Client: How does a nanobody grip a site where greasy side chains lie on strands, with charged ones close around them? The target is a bacterial N-acetyltransferase.

Target sequence: MAENYELIDNKERHQYEFHVEKYTPRIEYIKSINGEIFLTHTEVPAGLGGRGIGSQLVEKTLQDIERQQLRLVPLCPFIAGYIHKHPEWRRIVLRGVHV

Starting nanobody: QVQLVESGGGPVEAGGSLRLSCAASGRTSGILFMAWFRQAPGKEREFLSVLMWDGSIASIADSVKGRFTMSRDPAKITVYLQMNGLKPEDTAVYYCAAAYIIGRTPSGGRRATIDWGQGTQVTVSS

Folding the sequences together gives this model.
Amino acid sequence: MAENYELIDNKERHQYEFHVEKYTPRIEYIKSINGEIFLTHTEVPAGLGGRGIGSQLVEKTLQDIERQQLRLVPLCPFIAGYIHKHPEWRRIVLRGVHV
Amino acid sequence: QVQLVESGGGPVEAGGSLRLSCAASGRTSGILFMAWFRQAPGKEREFLSVLMWDGSIASIADSVKGRFTMSRDPAKITVYLQMNGLKPEDTAVYYCAAAYIIGRTPSGGRRATIDWGQGTQVTVSS
Repeated sequence: MAENYELIDNKERHQYEFHVEKYTPRIEYIKSINGEIFLTHTEVPAGLGGRGIGSQLVEKTLQDIERQQLRLVPLCPFIAGYIHKHPEWRRIVLRGVHV
Repeated sequence: QVQLVESGGGPVEAGGSLRLSCAASGRTSGILFMAWFRQAPGKEREFLSVLMWDGSIASIADSVKGRFTMSRDPAKITVYLQMNGLKPEDTAVYYCAAAYIIGRTPSGGRRATIDWGQGTQVTVSS
């Protein structure tokens, strides 16, 4: 059974994160005053590789962005790749941004 | 703080071309990306293009793909927007934006922010 991690929006550091054992996988962001959110860097520690933690982090991050009605600009290859594999998420991508 | 100065706007006839420039100055180390947006009268600000400074991702809005091209000067912190085949609906104030790192956390995380230029007016007459 895959573990289910709680998404933490660390507003002080401007990043979404999980707390997994000793690790803090994260997605860094910049929010504009115009309701765009730029996802700029994804870090999943190598010790967590192959466990689906990166994909879970992305999915929960995208769910929270949708809940906030923000428009996504994915500037990180990991996020862009996730959306390529899960194209239903293009609905929250800022209009005109190609993924 | 990064200061951004857009230039190259002005009046142009439909079908014509313009090249916009955006020069960044001040605290320019740590630039993550630069981007172009525009805002037409009475409309929301619209994304046009973005270029990651490390070259990893570049993107351009579908509405201008094939007509507009973003580029950079590798010797300067300057980006360009080449605009061809201009139409009256391209009339807008064009804004440059830059995102950059302002510090790091003890865990190695990055703090970043985004700054905007004051804009340059493009007016396309029919």

Consultant: It must cover the greasy patch without stranding charges away from water. All structures and binding effects here are computed, not measured. Numbering is sequential along each chain, and residues are the binder's unless assigned to the target.

Initially, Phe33 in CDR1 and Val50, Met52 and Ile57 in CDR2 surround target Leu75. CDR3 reaches target Arg13, Glu28, Ile30 and Phe38, while framework Phe47 meets target Leu94 and Val97.

Client: Is the F33V, I57T variant likely to gain or lose affinity?

Consultant: Likely to lose it. Phe33 rests on target Phe38 and Leu75, and Ile57 on target Leu75, Cys76 and Pro77. With smaller replacements, the binder cannot be placed reliably. Lost hydrophobic cover is plausible, though either mutation could be responsible.

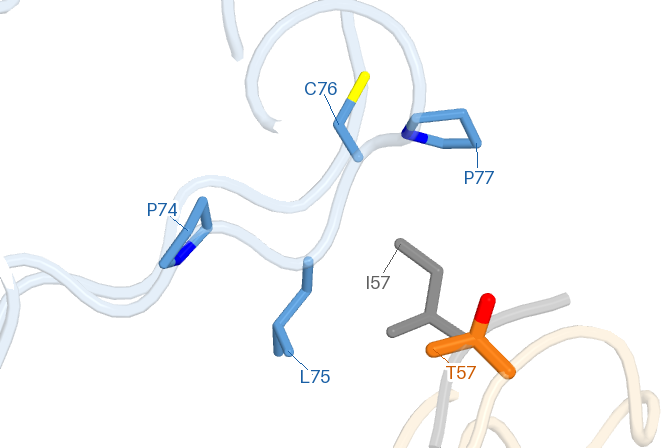
I57T laid onto the earlier pose near target Pro74, Leu75, Cys76 and Pro77, with the old side chain gray, the new orange and target residues blue. The close-ups each come from a single predicted structure, whose polar contacts are dashed; only those that persist from model to model count as bonds in the text.

Client: Suppose someone swaps in T105S and P106R. Is that an upgrade?

Consultant: More of a wash, by prediction, so neither stays. In CDR3, Ser105 still touches target Arg13 but loses threonine's hydrogen bond to it, suggesting that bond is dispensable. Position 106 has no lasting partner either way.

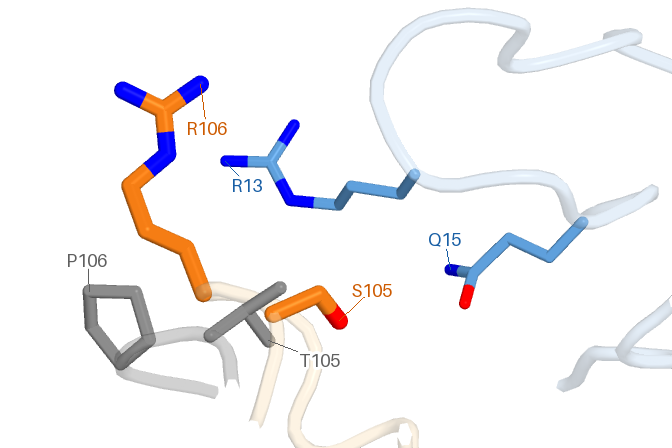
T105S and P106R near target Arg13 and Gln15.

Client: Is the V50K, P106G variant a weaker or stronger partner?

Consultant: Weaker, the predictions suggest. Val50 lies against target Leu75, and the variant finds no dependable placement. Lysine may bury a charge there, while glycine may loosen CDR3.

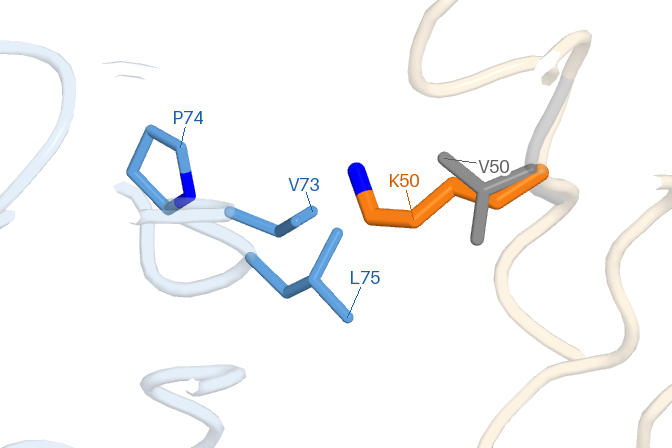
V50K laid onto the earlier pose near target Val73, Pro74 and Leu75.

Client: Should G109R bind worse than the best design so far?

Consultant: Yes, it is predicted to. Gly109 in CDR3 only grazes target Arg26 and Glu28, yet arginine leaves the complex uncertain. The loop may need glycine's smallness or flexibility.

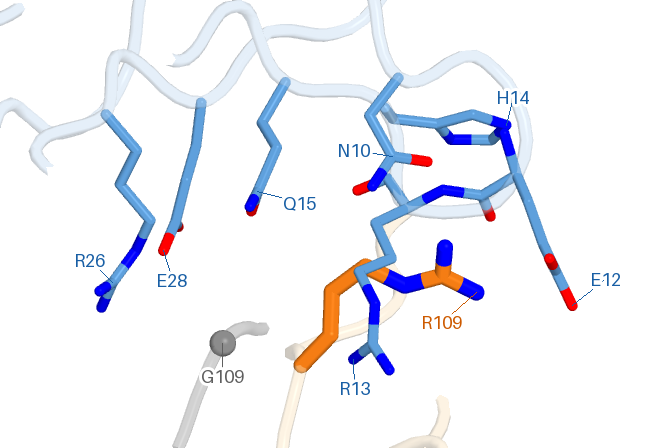
G109R laid onto the earlier pose near target Arg13, Arg26 and Glu28.

Client: Is the binder improved by F33S?

Consultant: It appears not; predicted binding worsens. Serine removes the ring covering target Phe38 and Leu75, and no convincing arrangement emerges. This lone mutation suggests that hydrophobic bulk matters here, consistent with the step containing valine.

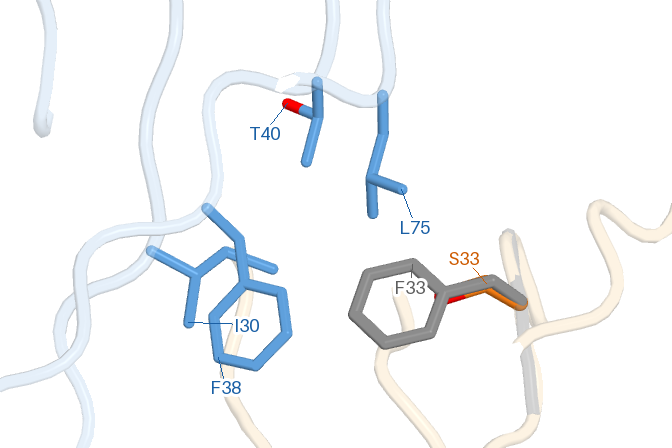
F33S laid onto the earlier pose near target Ile30, Phe38 and Leu75.

Client: For A99V with T105H, which way does binding move?

Consultant: Downward, as modelled. Ala99 in CDR3 skims target Ile30, and Thr105 hydrogen-bonds to target Arg13. Either larger replacement might crowd the loop, but the variant's placement is too uncertain to tell.

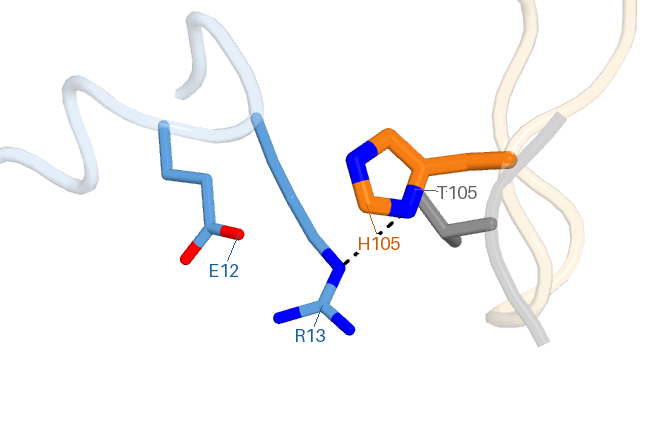
T105H near target Glu12 and Arg13.

Client: Is R110H likely to gain or lose affinity?

Consultant: Likely neither; predicted affinity holds, and the starting design stays. In CDR3, histidine gives up Arg110's salt bridge with target Glu28, while Arg111 settles against target His14, perhaps compensating.

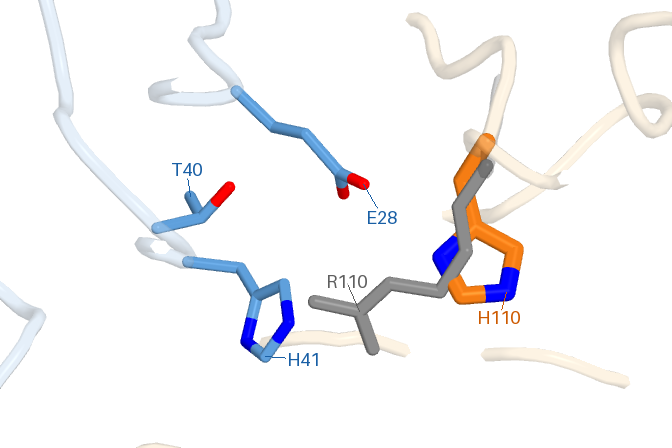
R110H near target Glu28, Thr40 and His41.

Client: Would swapping in I57F be an upgrade?

Consultant: Yes, a predicted upgrade, and it becomes the best design so far. Phe57 keeps only target Leu75 among isoleucine's partners. Phe47 gains contact with target Gly96 as Asp62 loses its backbone hydrogen bond there. The ring may cover the leucine better, but the contacts do not clearly explain the gain.

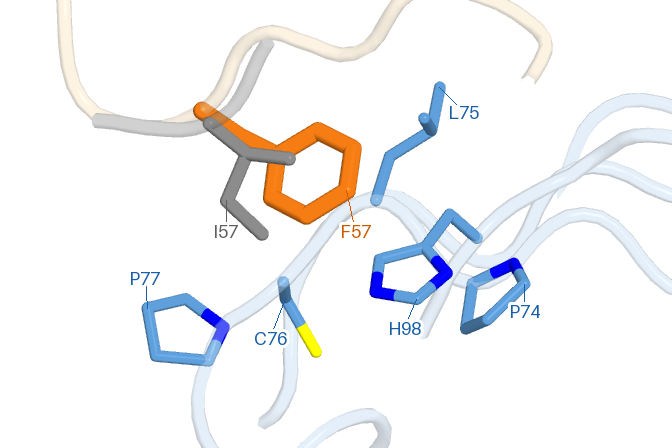
I57F near target Leu75, Cys76, Pro77 and His98.

Client: Does R110P make that design a weaker or stronger partner?

Consultant: Weaker, by prediction. The salt bridge with target Glu28 disappears, and proline merely brushes target Arg13. Since histidine sheds that bridge harmlessly, proline's rigid backbone may be the trouble.

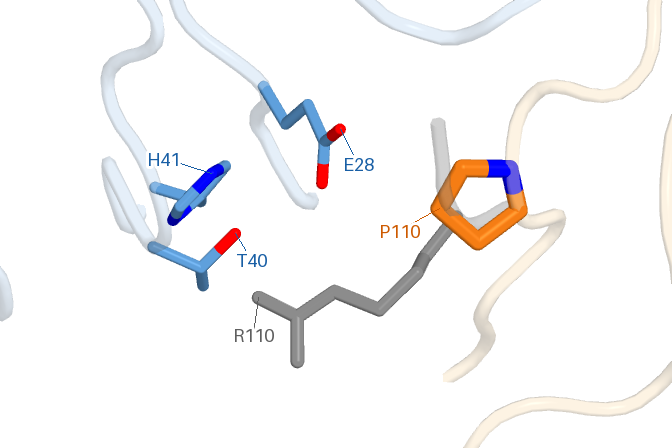
R110P near target Glu28, Thr40 and His41.

Client: Should P106V with R110E bind worse than the best design so far?

Consultant: Yes, worse binding is expected. Val106 finds no partner, and Glu110 replaces the bridge to target Glu28 with a like charge, so repulsion is plausible. Asp62 regains its bond to target Gly96, while Phe47 loses contact there.

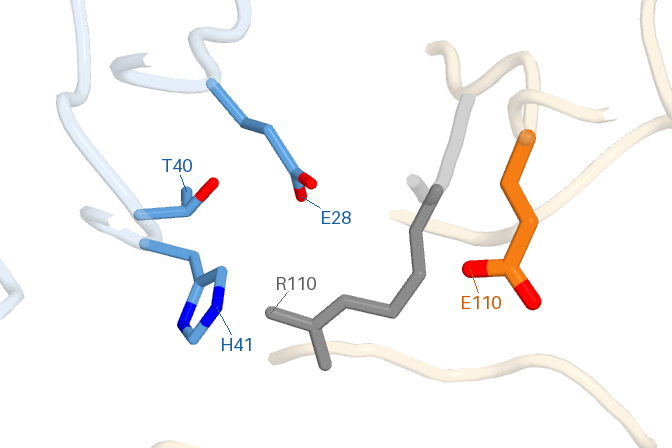
R110E near target Glu28, Thr40 and His41.

Client: Is the binder improved by L32I and V50F?

Consultant: Apparently not; computed binding worsens. Ile32 in CDR1 closes on target Ile30, and Phe50 still meets target Leu75. But the binder shifts, separating Phe37, Phe47 and Phe57 from target Leu94, Gly96 and Leu75, respectively. Extra bulk at position 50 may pry those contacts apart.

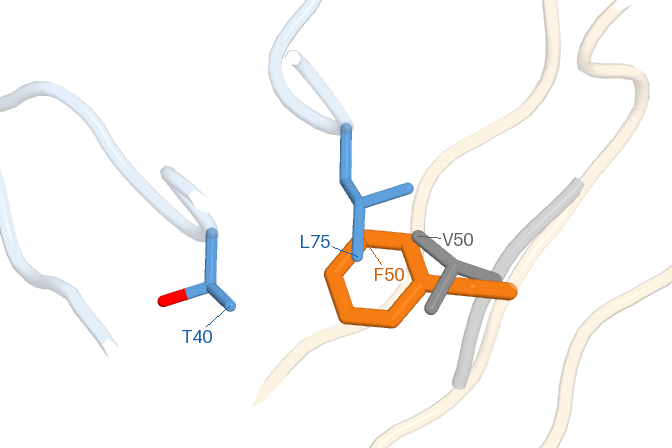
V50F near target Thr40 and Leu75, with the old binder laid onto the new pose.

Client: For S107D with A112R, what is the direction of any change?

Consultant: Upward: predicted binding improves, and both CDR3 mutations carry forward. Position 107, previously unengaged, forms a salt bridge with target Arg13. Arg112 keeps alanine's contact with target Ile30, pairs with target Glu28 and hydrogen-bonds to the backbone of target Arg13, His14 and Tyr29. Both new charges find complements, so either or both may help. In the framework, Phe37 reaches target Phe38 and Glu46 meets target Arg95, though Lys43 brings a like charge near that arginine.

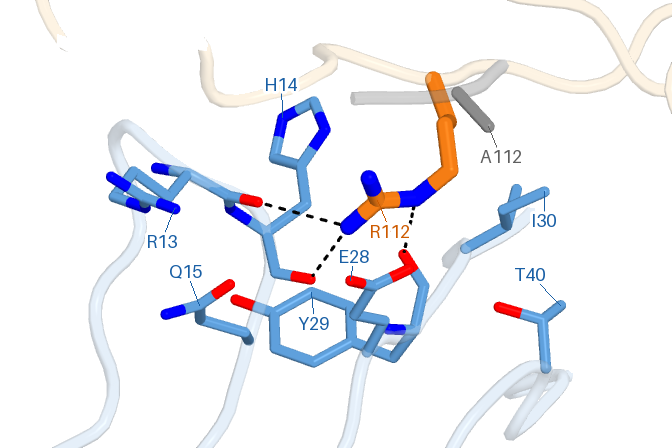
A112R near target Arg13, His14, Glu28, Tyr29 and Ile30.

Client: Is L32W with T113F likely to gain or lose affinity?

Consultant: Likely to lose a great deal. Trp32 spreads over target Ile30 and Thr40, while CDR3 position 113 still only grazes that isoleucine. Thr105 leaves target Glu12, and Arg112's backbone loses a hydrogen bond to target His14. The added bulk may disturb CDR3's polar contacts.

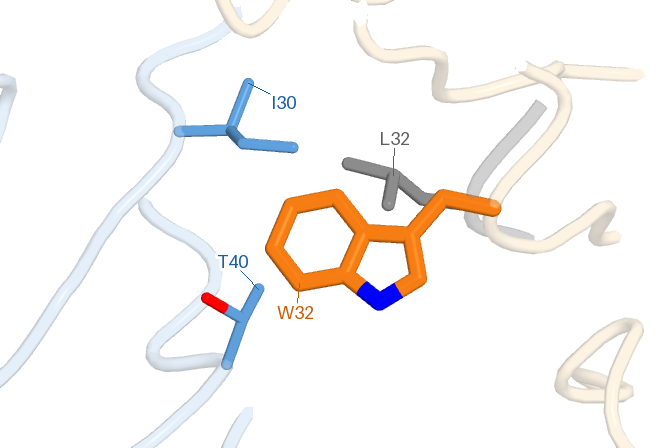
L32W near target Ile30 and Thr40.

Client: Suppose S56K and R104Y go in. Is that an upgrade?

Consultant: Yes, a computed upgrade, and both stay. Neither position 56 in CDR2 nor 104 in CDR3 consistently touches the target, before or after, so the contacts leave this gain unexplained.

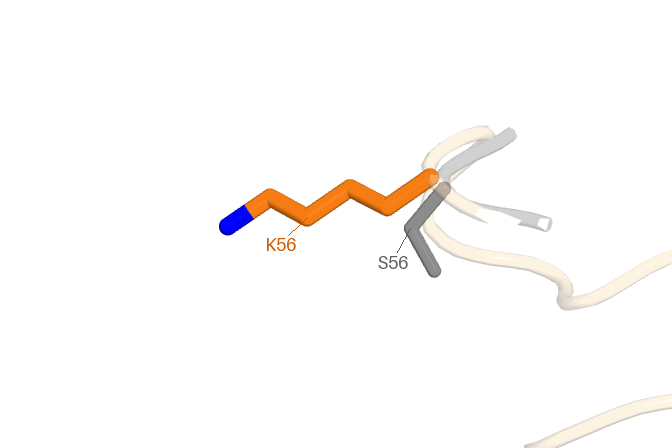
S56K, with no target residue close enough to draw.

Client: Is the R110Y, R111I variant a weaker or stronger partner?

Consultant: Weaker, as modelled. Tyr110 trades the salt bridge with target Glu28 for a hydrogen bond, and Ile111 mostly loses arginine's contact with target His14. Either change could account for it.

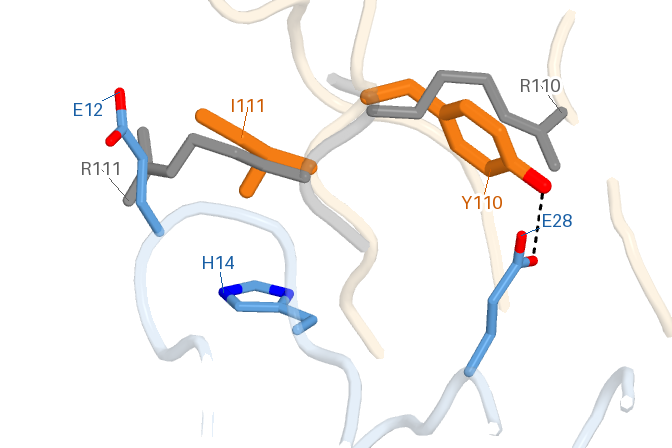
R110Y and R111I near target Glu12, His14 and Glu28.

Client: Should F57I with A58Y bind worse than the best design so far?

Consultant: No, it is predicted to bind better, and both are kept. The restored Ile57 only brushes target Leu75, Met52 leaves that leucine, and CDR2 position 58 remains without a steady partner. Arg112 loses some contact with target His14, while framework Trp116 gains a hydrogen bond to target Ser32. That bond may help, but the contacts explain little.

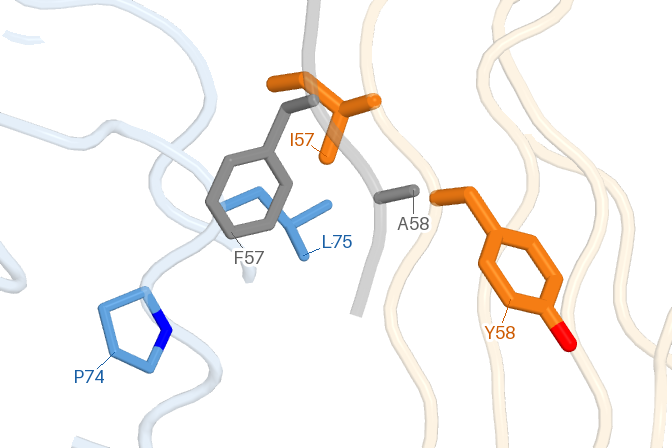
F57I and A58Y near target Pro74 and Leu75.

Client: Is the binder improved by A99E and G109L?

Consultant: It appears not; predicted binding is far worse. Ala99 and Gly109 lightly touch target Ile30 and Arg13, respectively, and the variant has no trustworthy placement. Glutamate may bury a charge, and leucine may strain the loop.

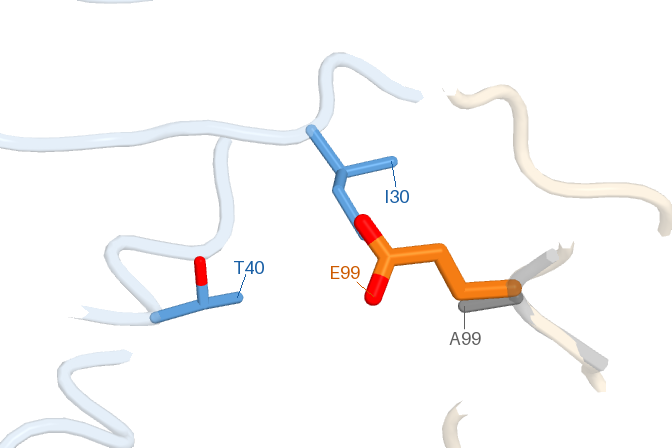
A99E laid onto the earlier pose near target Ile30 and Thr40.

Client: Which design is best overall?

Consultant: The one carrying S56K, A58Y, R104Y, S107D and A112R, with position 57 back to isoleucine. It is predicted to bind far better than the start, through a confidently modelled interface.

Final sequence: QVQLVESGGGPVEAGGSLRLSCAASGRTSGILFMAWFRQAPGKEREFLSVLMWDGKIYSIADSVKGRFTMSRDPAKITVYLQMNGLKPEDTAVYYCAAAYIIGYTPDGGRRRTIDWGQGTQVTVSS

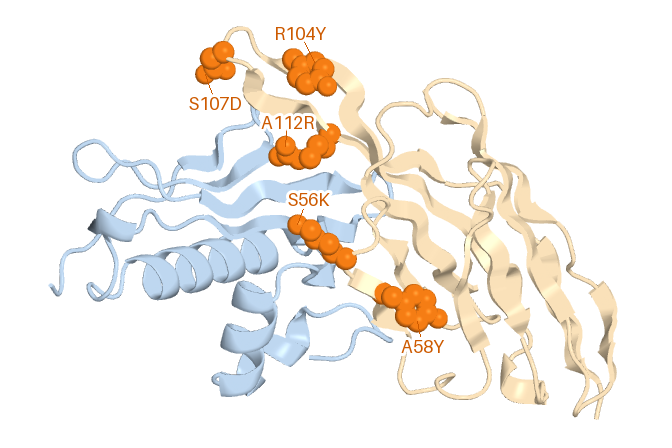
The whole final complex, with the target pale blue, the binder pale orange and side chains that differ from the start as orange spheres.

Client: What does this target want from a binder?

Consultant: The predictions favor a hydrophobic centre with matched polar edges. Aromatic Phe33 and aliphatic Ile114 cover target Ile30 and Phe38, with Phe33 also reaching target Leu75. Framework rings extend that cover: Phe37 to target Phe38 and Leu94, and Phe47 to target Gly96 and Val97.

At the edges, they favor an acid at 107 facing target Arg13, together with arginine at 112 bonding to the target's backbone. Glu44 pairs with target Arg71, while Asp62 and Trp116 hydrogen-bond to target His98 and Ser32. Lys56, Tyr58 and Tyr104 accompany gains without evident contacts.

They also favor keeping positions 99 and 109 small, and position 50 modest and nonpolar. Position 110 tolerates histidine in the starting design, but variants with proline, glutamate or tyrosine there fare worse. Shrinking Phe33 is disfavored, as is putting large rings at both 32 and 113. Much of this rests on paired mutations, so individual preferences remain tentative.